Variants of a nanobody against the small subunit of nitrite reductase

The surface covered by this nanobody was a patch made mostly of loops on the small subunit of a bacterial nitrite reductase [NAD(P)H]. Nothing was measured in a lab: every structure was predicted, and every effect was judged from the computed interface.

Target sequence: MDKGKGGKYMNTQQVNLGSIDQIGLGHGHCFIVEGKKIAVFRLRGGELKAIEHLCPHDQGPLADGMIGDGKVVCPLHGHKFDLSTGEGSEGRECVKVFKIEEKDGQIFVEVF

Starting nanobody: QVQLQESGGGLVQPGGSLRLSCAASGFTDAPNGMGWVRQAPGEGREWVSAINWVSGRAYYADSVKGRFTIARDNVKNTLYLLMDSLKSDDTAVYYCARQAAGGRIDGLEYAYWGQGTQVTVSS

Folding the sequences together gives this model.
């Protein structure tokens, strides 16, 4: 990998969101990180996903949406978003996806 | 400082081809969507094409569908627009644009814009 020239992103800053136990398996939780609302989901397999909290269509709270098959369903009008790509099911809207990982029971997200 | 810089414009005959490039620098995250918007003299901005950066799914305005191809290079952080079968109606300044947050990918709701590159199609 080419150091210094990189070609991808500048150095990113991880933010520790605290214990993974804040989020039930199969559920989401909204975090506020430097003024941004971020929905973090804990999938039943243990994987974490992070996206923008507010649905771009209607400002619905995506952290409260049902999850399944790698997607979340907005609770207000049922728009679906892929948790890996952010792509809306109708292909005309998307949500921002954030890199996230669990380390030693703690949640780390890259907001920038 | 974030920057989008277009290149590859120029003068071409009808039926010809051009490839536009847009180099992105200074961004600390991957974009959601990036796209191309054009503005002909004396006219408003017209959305041309966009790509979901993560999935690679491409979107096109009806006026360019089948003639233009949008692509991305994740390694170089560069967006491309391959323009084939160019017509005089394609004459415009072409802007590269990038989303800051989620939203409509097939419109003009972009937070970051380049300075544009001129494409002129004439015989």
């Amino acid at each position: 990998m080419d150091k210094g020239k990189g070609g991808k992103y500048m150095n990113t800053q991880q933010v520790n969101l605290g214990s993974i136990d804040q989020i039930g398996l199969g559920h989401g939780h909204c975090f506020i990180v430097e003024g941004k609302k971020i929905a973090v989901f804990r999938l039943r397999g243990g994987e974490l996903k992070a996206i923008e909290h507010l649905c771009p269509h209607d400002q619905g709270p995506l952290a409260d949406g049902m999850i399944g098959d790698g997607k979340v369903v907005c609770p207000l009008h049922g728009h679906k978003f892929d948790l890996s790509t952010g792509e809306g099911s109708e292909g005309r809207e998307c949500v921002k996806v954030f890199k996230i990982e669990e380390k030693d029971g703690q949640i780390f997200v890259e907001v920038f | 400082q974030v920057q989008l810089q277009e290149s590859g414009g120029g003068l071409v005959q009808p039926g010809g081809s051009l490839r536009l490039s847009c180099a992105a620098s200074g961004f600390t995250d991957a974009p959601n969507g990036m796209g191309w918007v054009r503005q002909a003299p004396g006219e408003g901005r017209e959305w041309v094409s966009a790509i979901n950066w993560v999935s690679g799914r491409a979107y096109y305005a009806d006026s360019v569908k089948g003639r233009f191809t949008i692509a991305r290079d994740n390694v170089k952080n560069t967006l491309y627009l391959l323009m084939d079968s160019l017509k005089s109606d394609d004459t415009a300044v072409y802007y590269c644009a990038r989303q800051a947050a989620g939203g409509r990918i097939d419109g003009l709701e972009y937070a970051y814009w380049g300075q544009g590159t001129q494409v002129t199609v004439s015989s």

Residues are numbered sequentially along each chain, without an antibody numbering scheme. Of the nanobody's binding loops, CDR1 initially lay against target K96 and F112, CDR2 against target T85 and E87, and CDR3 against target E52, R92 and C94. Each variant was made from the best design so far, the incumbent, and compared with it.

G103I replaced a CDR3 glycine whose backbone hydrogen-bonded to that of target C94. The bottom line was poorer predicted binding. The model could not place the variant confidently, perhaps because a branched side chain did not fit where the backbones met.

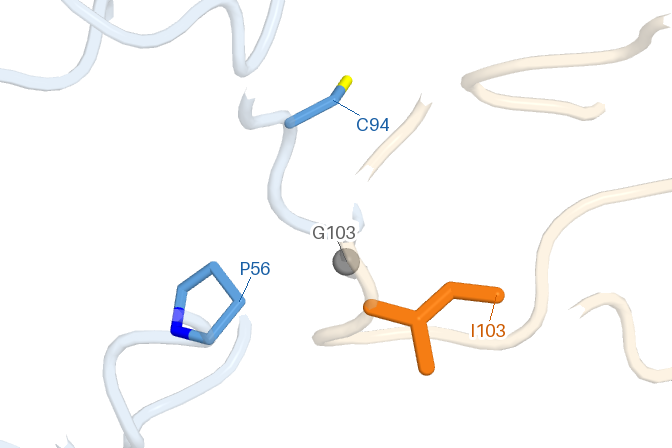
G103I is shown near target P56 and C94, with the old residue in gray, the new side chain in orange and target residues in blue. Throughout, dashed lines are the polar contacts of just the one model drawn; the discussion ignores those that don't recur across predictions.

V54N/I105E changed a CDR2 valine resting on target T85 and a CDR3 isoleucine that lay against target R92 and bonded to its backbone. Modelled with the target, this variant seemed a weaker binder. No reliable pose emerged. Both changes put polar groups where hydrocarbon had packed, so either could have been responsible.

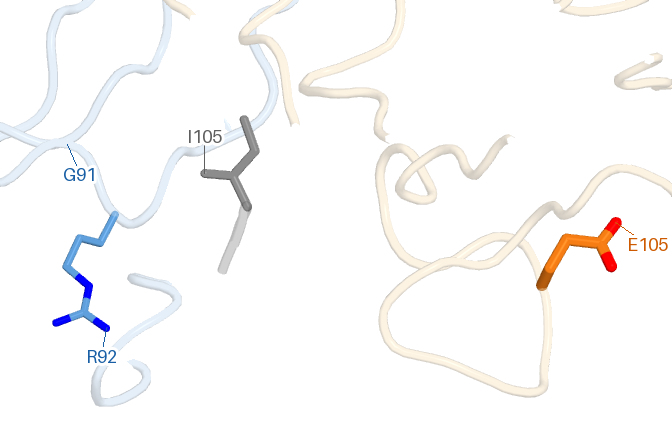
I105E is shown near target G91 and R92, with the variant laid onto the earlier design's pose.

A30G/G103A altered a CDR1 alanine that grazed target K96, along with the glycine bonded to target C94. Per the model, the pair probably impaired recognition, and its placement was uncertain. Crowding at position 103 would agree with G103I, although a more flexible CDR1 could also have contributed.

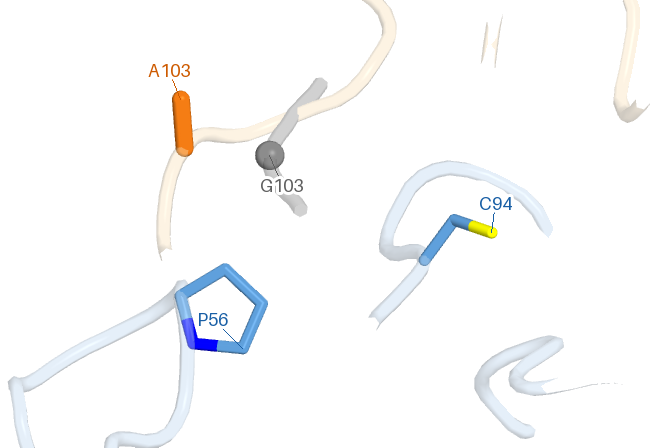
G103A is shown with target P56 and C94.

G102A added a methyl group to the neighbouring CDR3 glycine, whose backbone hydrogen-bonded to E52 on a target strand. The model indicated that this probably lowered affinity. It gave no dependable structure, but the loop may have needed glycine's small size or unusual backbone angles.

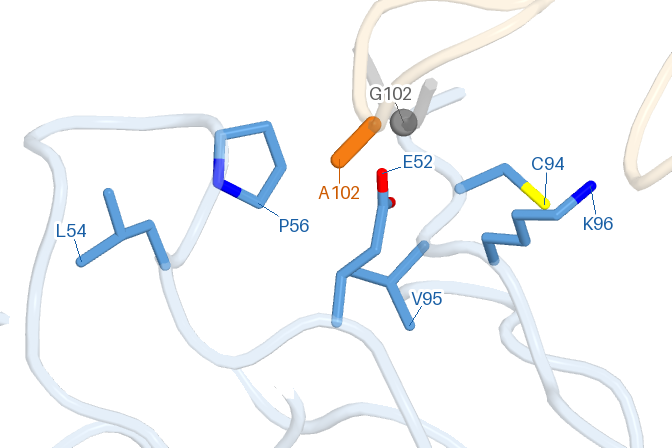
G102A is shown among target E52, L54, P56 and C94 to K96.

I105Y put a tyrosine in place of the isoleucine lying against target R92. The result was improved predicted binding, and this variant became the incumbent. Y105 kept the backbone bond, spread across target R92, E93 and C94, and hydrogen-bonded to target E87. Binder framework residues W47 and Y60 also engaged target R92, while binder N52 settled against target E87. A broad ring with a polar tip seemed to suit this site, which offered both a packing surface and a carboxylate.

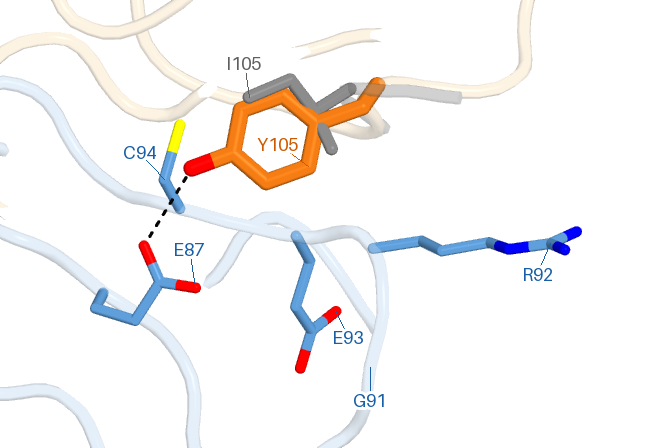
I105Y is shown with target E87 and G91 to C94.

A101L enlarged a CDR3 alanine that only brushed target E52 and K96. In the modelled complex it seemed no different as a binder, and it was not kept. The leucine leaned on target K96, and the backbone of binder A30 bonded to that lysine, so added contacts did not guarantee a gain.

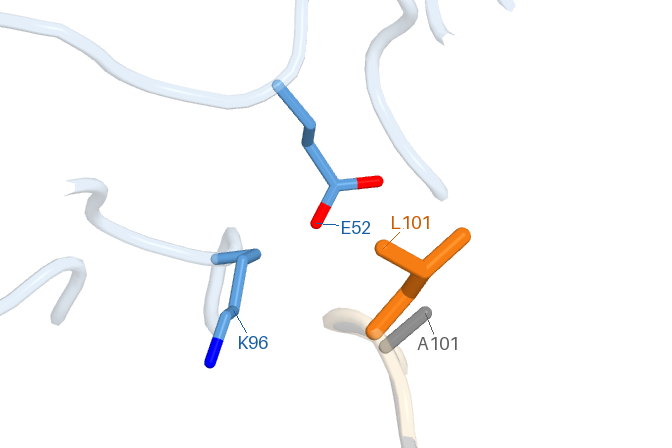
A101L is shown with target E52 and K96.

D29Y/R57K changed a CDR1 aspartate that formed a salt bridge with target K96 and touched target F112, and a CDR2 arginine that lay against target E87 in another salt bridge. Per the model, recognition probably remained intact, and the incumbent stayed. Both new residues kept the packing, but the salt bridges disappeared, as did a bond from binder S55 to target E87. Those interactions may have been worth little, as is common where water competes for charged groups.

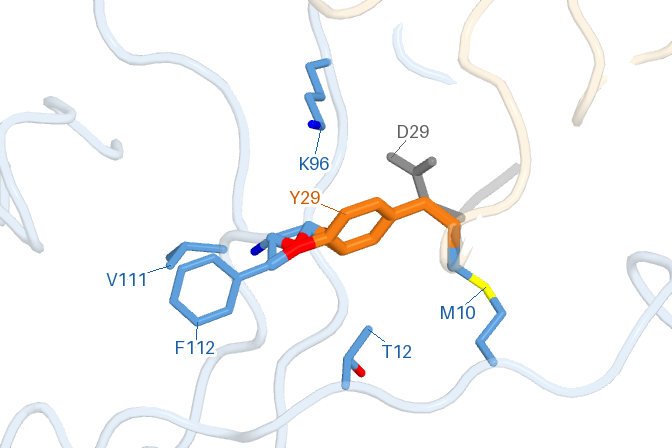
D29Y is shown with target M10, T12, K96, V111 and F112.

Y59A trimmed a CDR2 tyrosine that hydrogen-bonded to target E87 and covered target E87, G91 and R92. By the model's estimate, affinity probably fell. Alanine scarcely reached target G91, and binder N52 lost its packing against target E87. The tyrosine had likely supported its neighbours as well as making its own contacts.

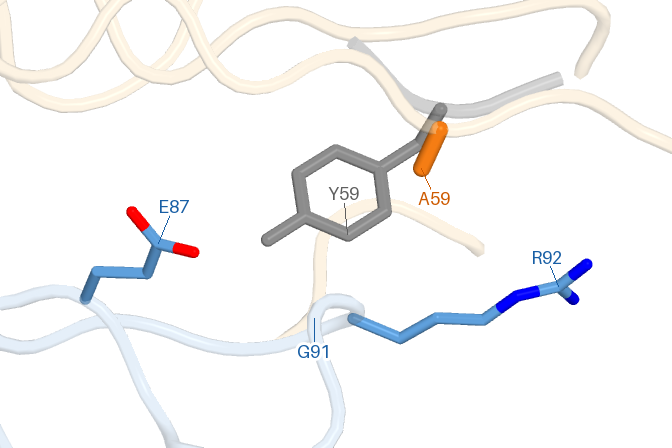
Y59A is shown with target E87, G91 and R92.

R104I replaced a CDR3 arginine in only glancing contact with target G91, R92 and E93. The prediction came down to poorer binding. Isoleucine also made little contact, while packing was lost between binder N52 and target E87 and between binder Y59 and target G91. The residue's own contacts did not explain the result.

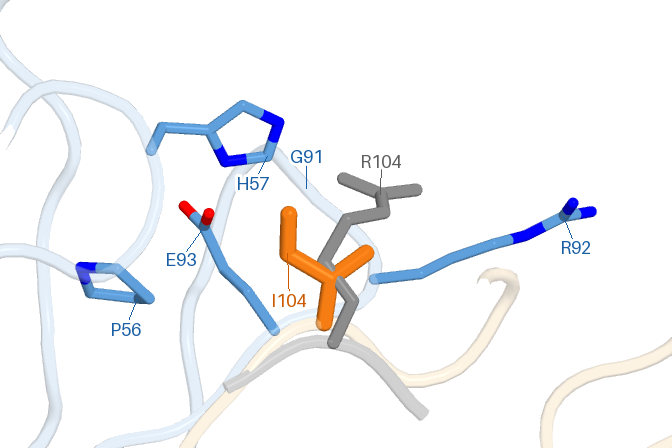
R104I is shown with target P56, H57 and G91 to E93.

N32D/G103L changed a CDR1 asparagine resting against target K96 and the glycine paired with target C94. Modelled in complex, the variant appeared to be a far weaker binder and had no trustworthy pose. A side chain at position 103 was again a plausible cause, though this pair alone could not separate the changes.

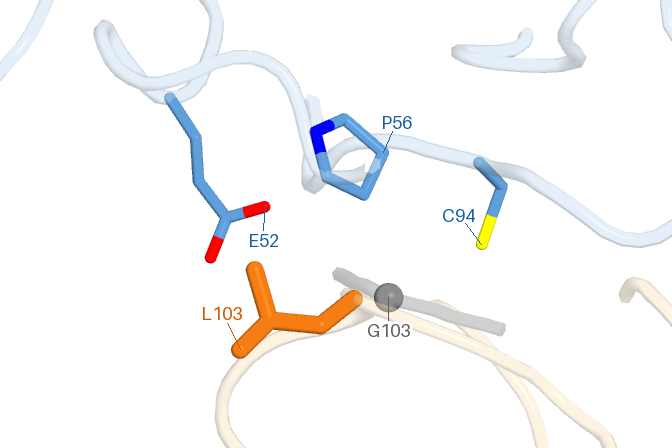
G103L is shown with target E52, P56 and C94.

Y59G removed the whole side chain that had spanned target E87, G91 and R92. Per the model, this probably impaired recognition severely, and the nanobody could not be positioned with confidence. Glycine may have compounded the loss of the ring by loosening the backbone.

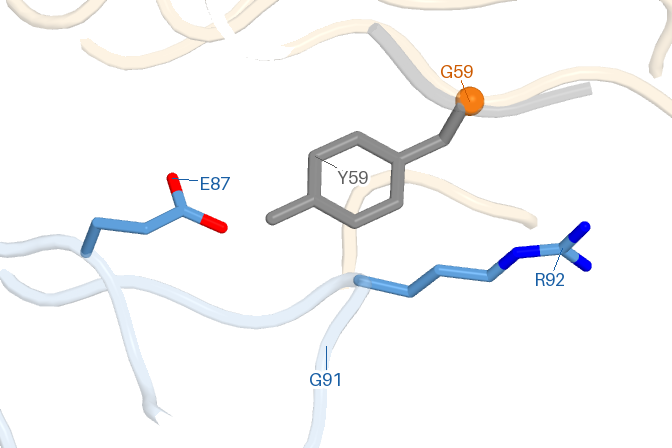
Y59G is shown with target E87, G91 and R92.

D29E/S55N lengthened the aspartate beside target K96 and F112 and replaced a CDR2 serine that touched target T85 and bonded to target E87. The pair probably lowered affinity, according to the model. Binder E29 preserved the aspartate's contacts, whereas N55 merely grazed target E87. Binder N52 lost its bond to the target T85 backbone, and binder R57 its packing on target E87. This suggested a disturbed CDR2, although S55N was not tested alone.

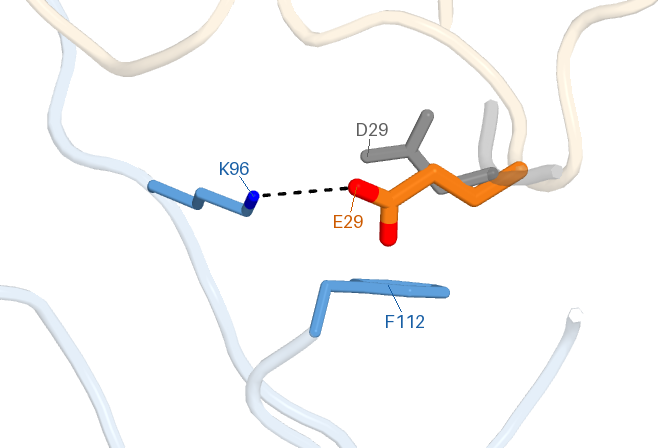
D29E is shown near target K96 and F112, with the old binder laid onto the new pose.

R104Y/Y105H changed both the arginine skimming target G91 to E93 and the tyrosine that reached target E87 and covered target R92 to C94. The bottom line was far poorer predicted binding, with no convincing pose. Histidine may have been too short to do tyrosine's job, but replacing R104 had already been costly by itself.

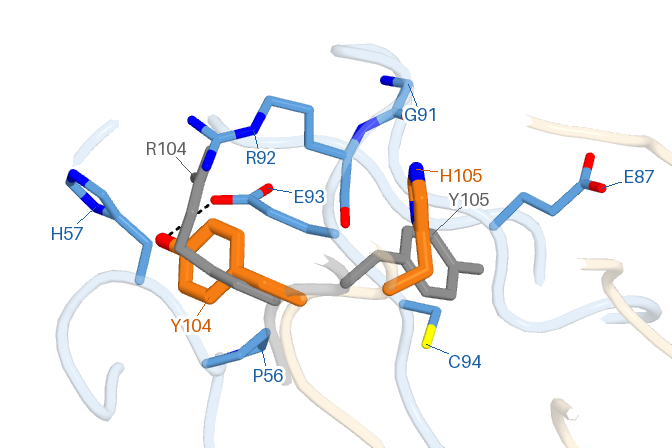
R104Y/Y105H is shown with target P56, H57, E87 and G91 to C94.

Y59D/A101R put charges in place of the tyrosine over target E87, G91 and R92 and the alanine near target E52 and K96. The modelled variant seemed to bind more weakly. D59 formed a salt bridge with target R92, R101 hardly met target E52, and binder Y105 no longer rested on target C94. The new charge pair apparently could not offset what the variant gave up.

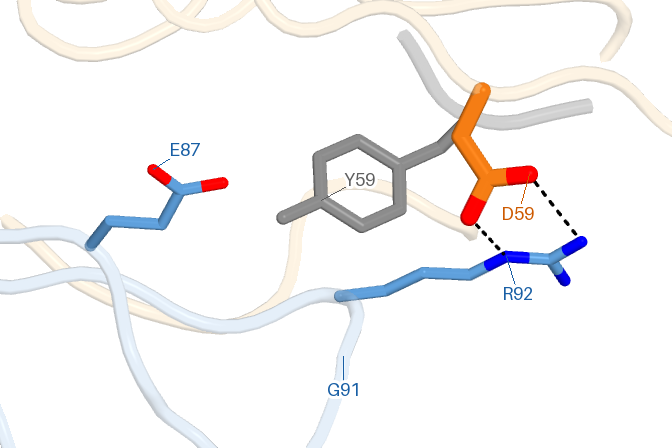
Y59D is shown with target E87, G91 and R92.

V54I extended the CDR2 valine on target T85 by one carbon. Per the model, it probably enhanced recognition, and it joined I105Y in the incumbent. Isoleucine reached target V97 while staying on T85, although binder Y59 lost its packing against target G91. The longer side chain likely filled a small hydrophobic space more completely.

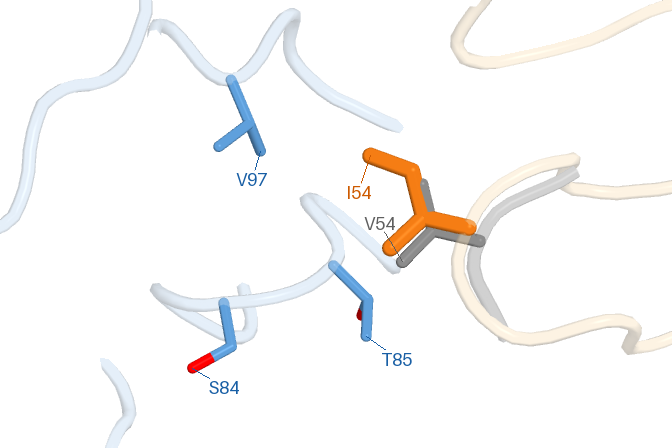
V54I is shown with target S84, T85 and V97.

N32D, now alone, changed an asparagine that in this incumbent bonded to the backbone of target V95 and V97 and lay against target K96. The model suggested that affinity was probably unaltered, and the change was not kept. Aspartate traded those bonds for a salt bridge with the lysine, while binder N52, Y59 and Y105 each lost an interaction with target E87. Gains and losses may have cancelled. This also pointed to G103L as the likelier problem in N32D/G103L.

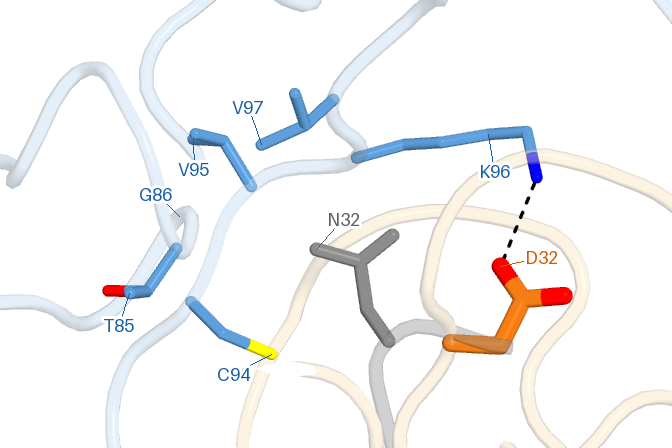
N32D is shown with target T85, G86 and C94 to V97.

N32Y put an aromatic ring in place of the same asparagine beside target V95 to V97. The outcome was much poorer predicted binding. Tyrosine touched target K96 but made neither the backbone bonds nor a salt bridge. Binder I54 lost contact with target V97, though binder Y59 regained target G91. The ring was probably too bulky for this spot.

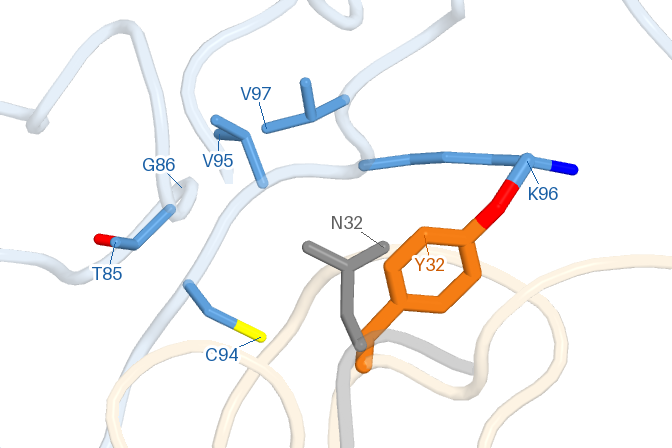
N32Y is shown with target T85, G86 and C94 to V97.

R57W/Y59N replaced the arginine resting on target E87 and the tyrosine that bonded to that glutamate and lay against target R92. In the modelled complex, the variant looked a far weaker binder. W57 still met target E87, and N59 bonded to the backbone of target G91, but the pose shifted and binder W47, Y60 and D106 each lost an interaction with target R92. Losing Y59 was a likely contributor, while the tryptophan's share remained unknown.

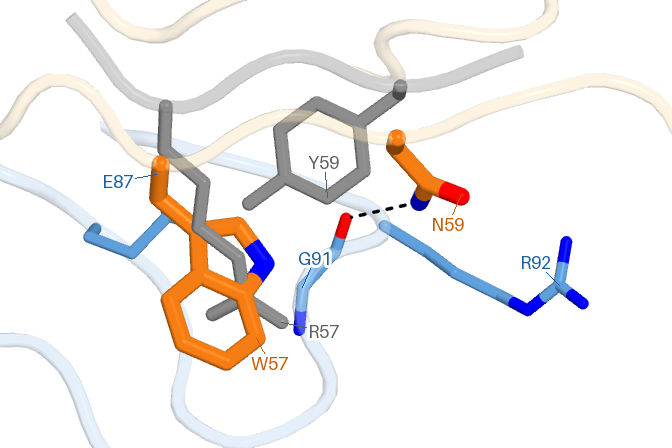
R57W/Y59N is shown with target E87, G91 and R92.

N32S/A101L shortened the asparagine bonded to target V95 and V97 and enlarged the alanine near target E52 and K96. Per the model, the pair probably enhanced recognition, and both changes entered the incumbent. S32 only brushed target C94 to K96, while L101 lay against target K96 and the backbone of binder A30 again bonded to it. A101L had made those contacts without benefit on an earlier incumbent, so they did not explain the gain by themselves. A smaller residue at 32 may have eased the fit around the lysine.

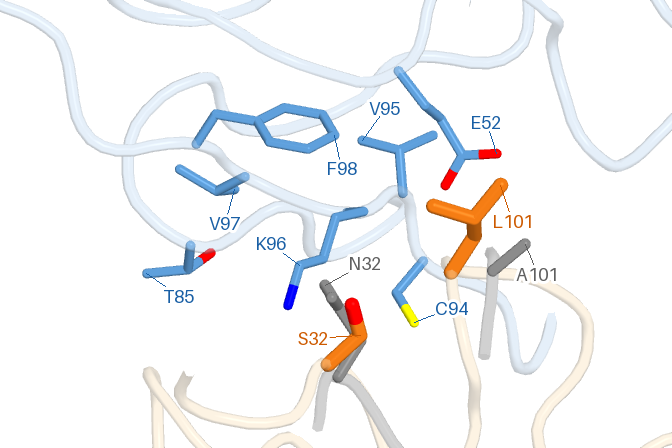
N32S/A101L is shown with target E52, T85 and C94 to F98.

The best design overall carried N32S/V54I/A101L/I105Y. It ranked far above the start in predicted binding, and its interface was modelled with confidence.

Final nanobody: QVQLQESGGGLVQPGGSLRLSCAASGFTDAPSGMGWVRQAPGEGREWVSAINWISGRAYYADSVKGRFTIARDNVKNTLYLLMDSLKSDDTAVYYCARQALGGRYDGLEYAYWGQGTQVTVSS

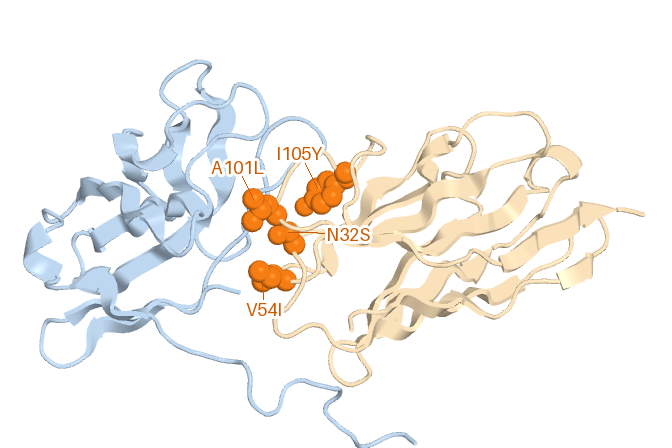
The whole final complex is shown with the target in pale blue, the binder in pale orange and the side chains that differ from the start as orange spheres.

Taken together, the predictions favored tyrosines at binder positions 59 and 105, each packing against target R92 and hydrogen-bonding to target E87. They favored glycines at binder 102 and 103, where the CDR3 backbone met target E52 and C94, and arginine at 104 despite its sparse contacts. In CDR2 they preferred isoleucine at 54, reaching target T85 and V97, and less certainly serine at 55. Around target K96, the best combination was a small polar residue at binder 32 with leucine at 101, while the salt bridges from binder 29 and 57 appeared dispensable. The changes to avoid, by these predictions, were adding side chains at 102 or 103, placing a bulky ring at 32, and exchanging the tyrosine at 59 or 105 for something smaller.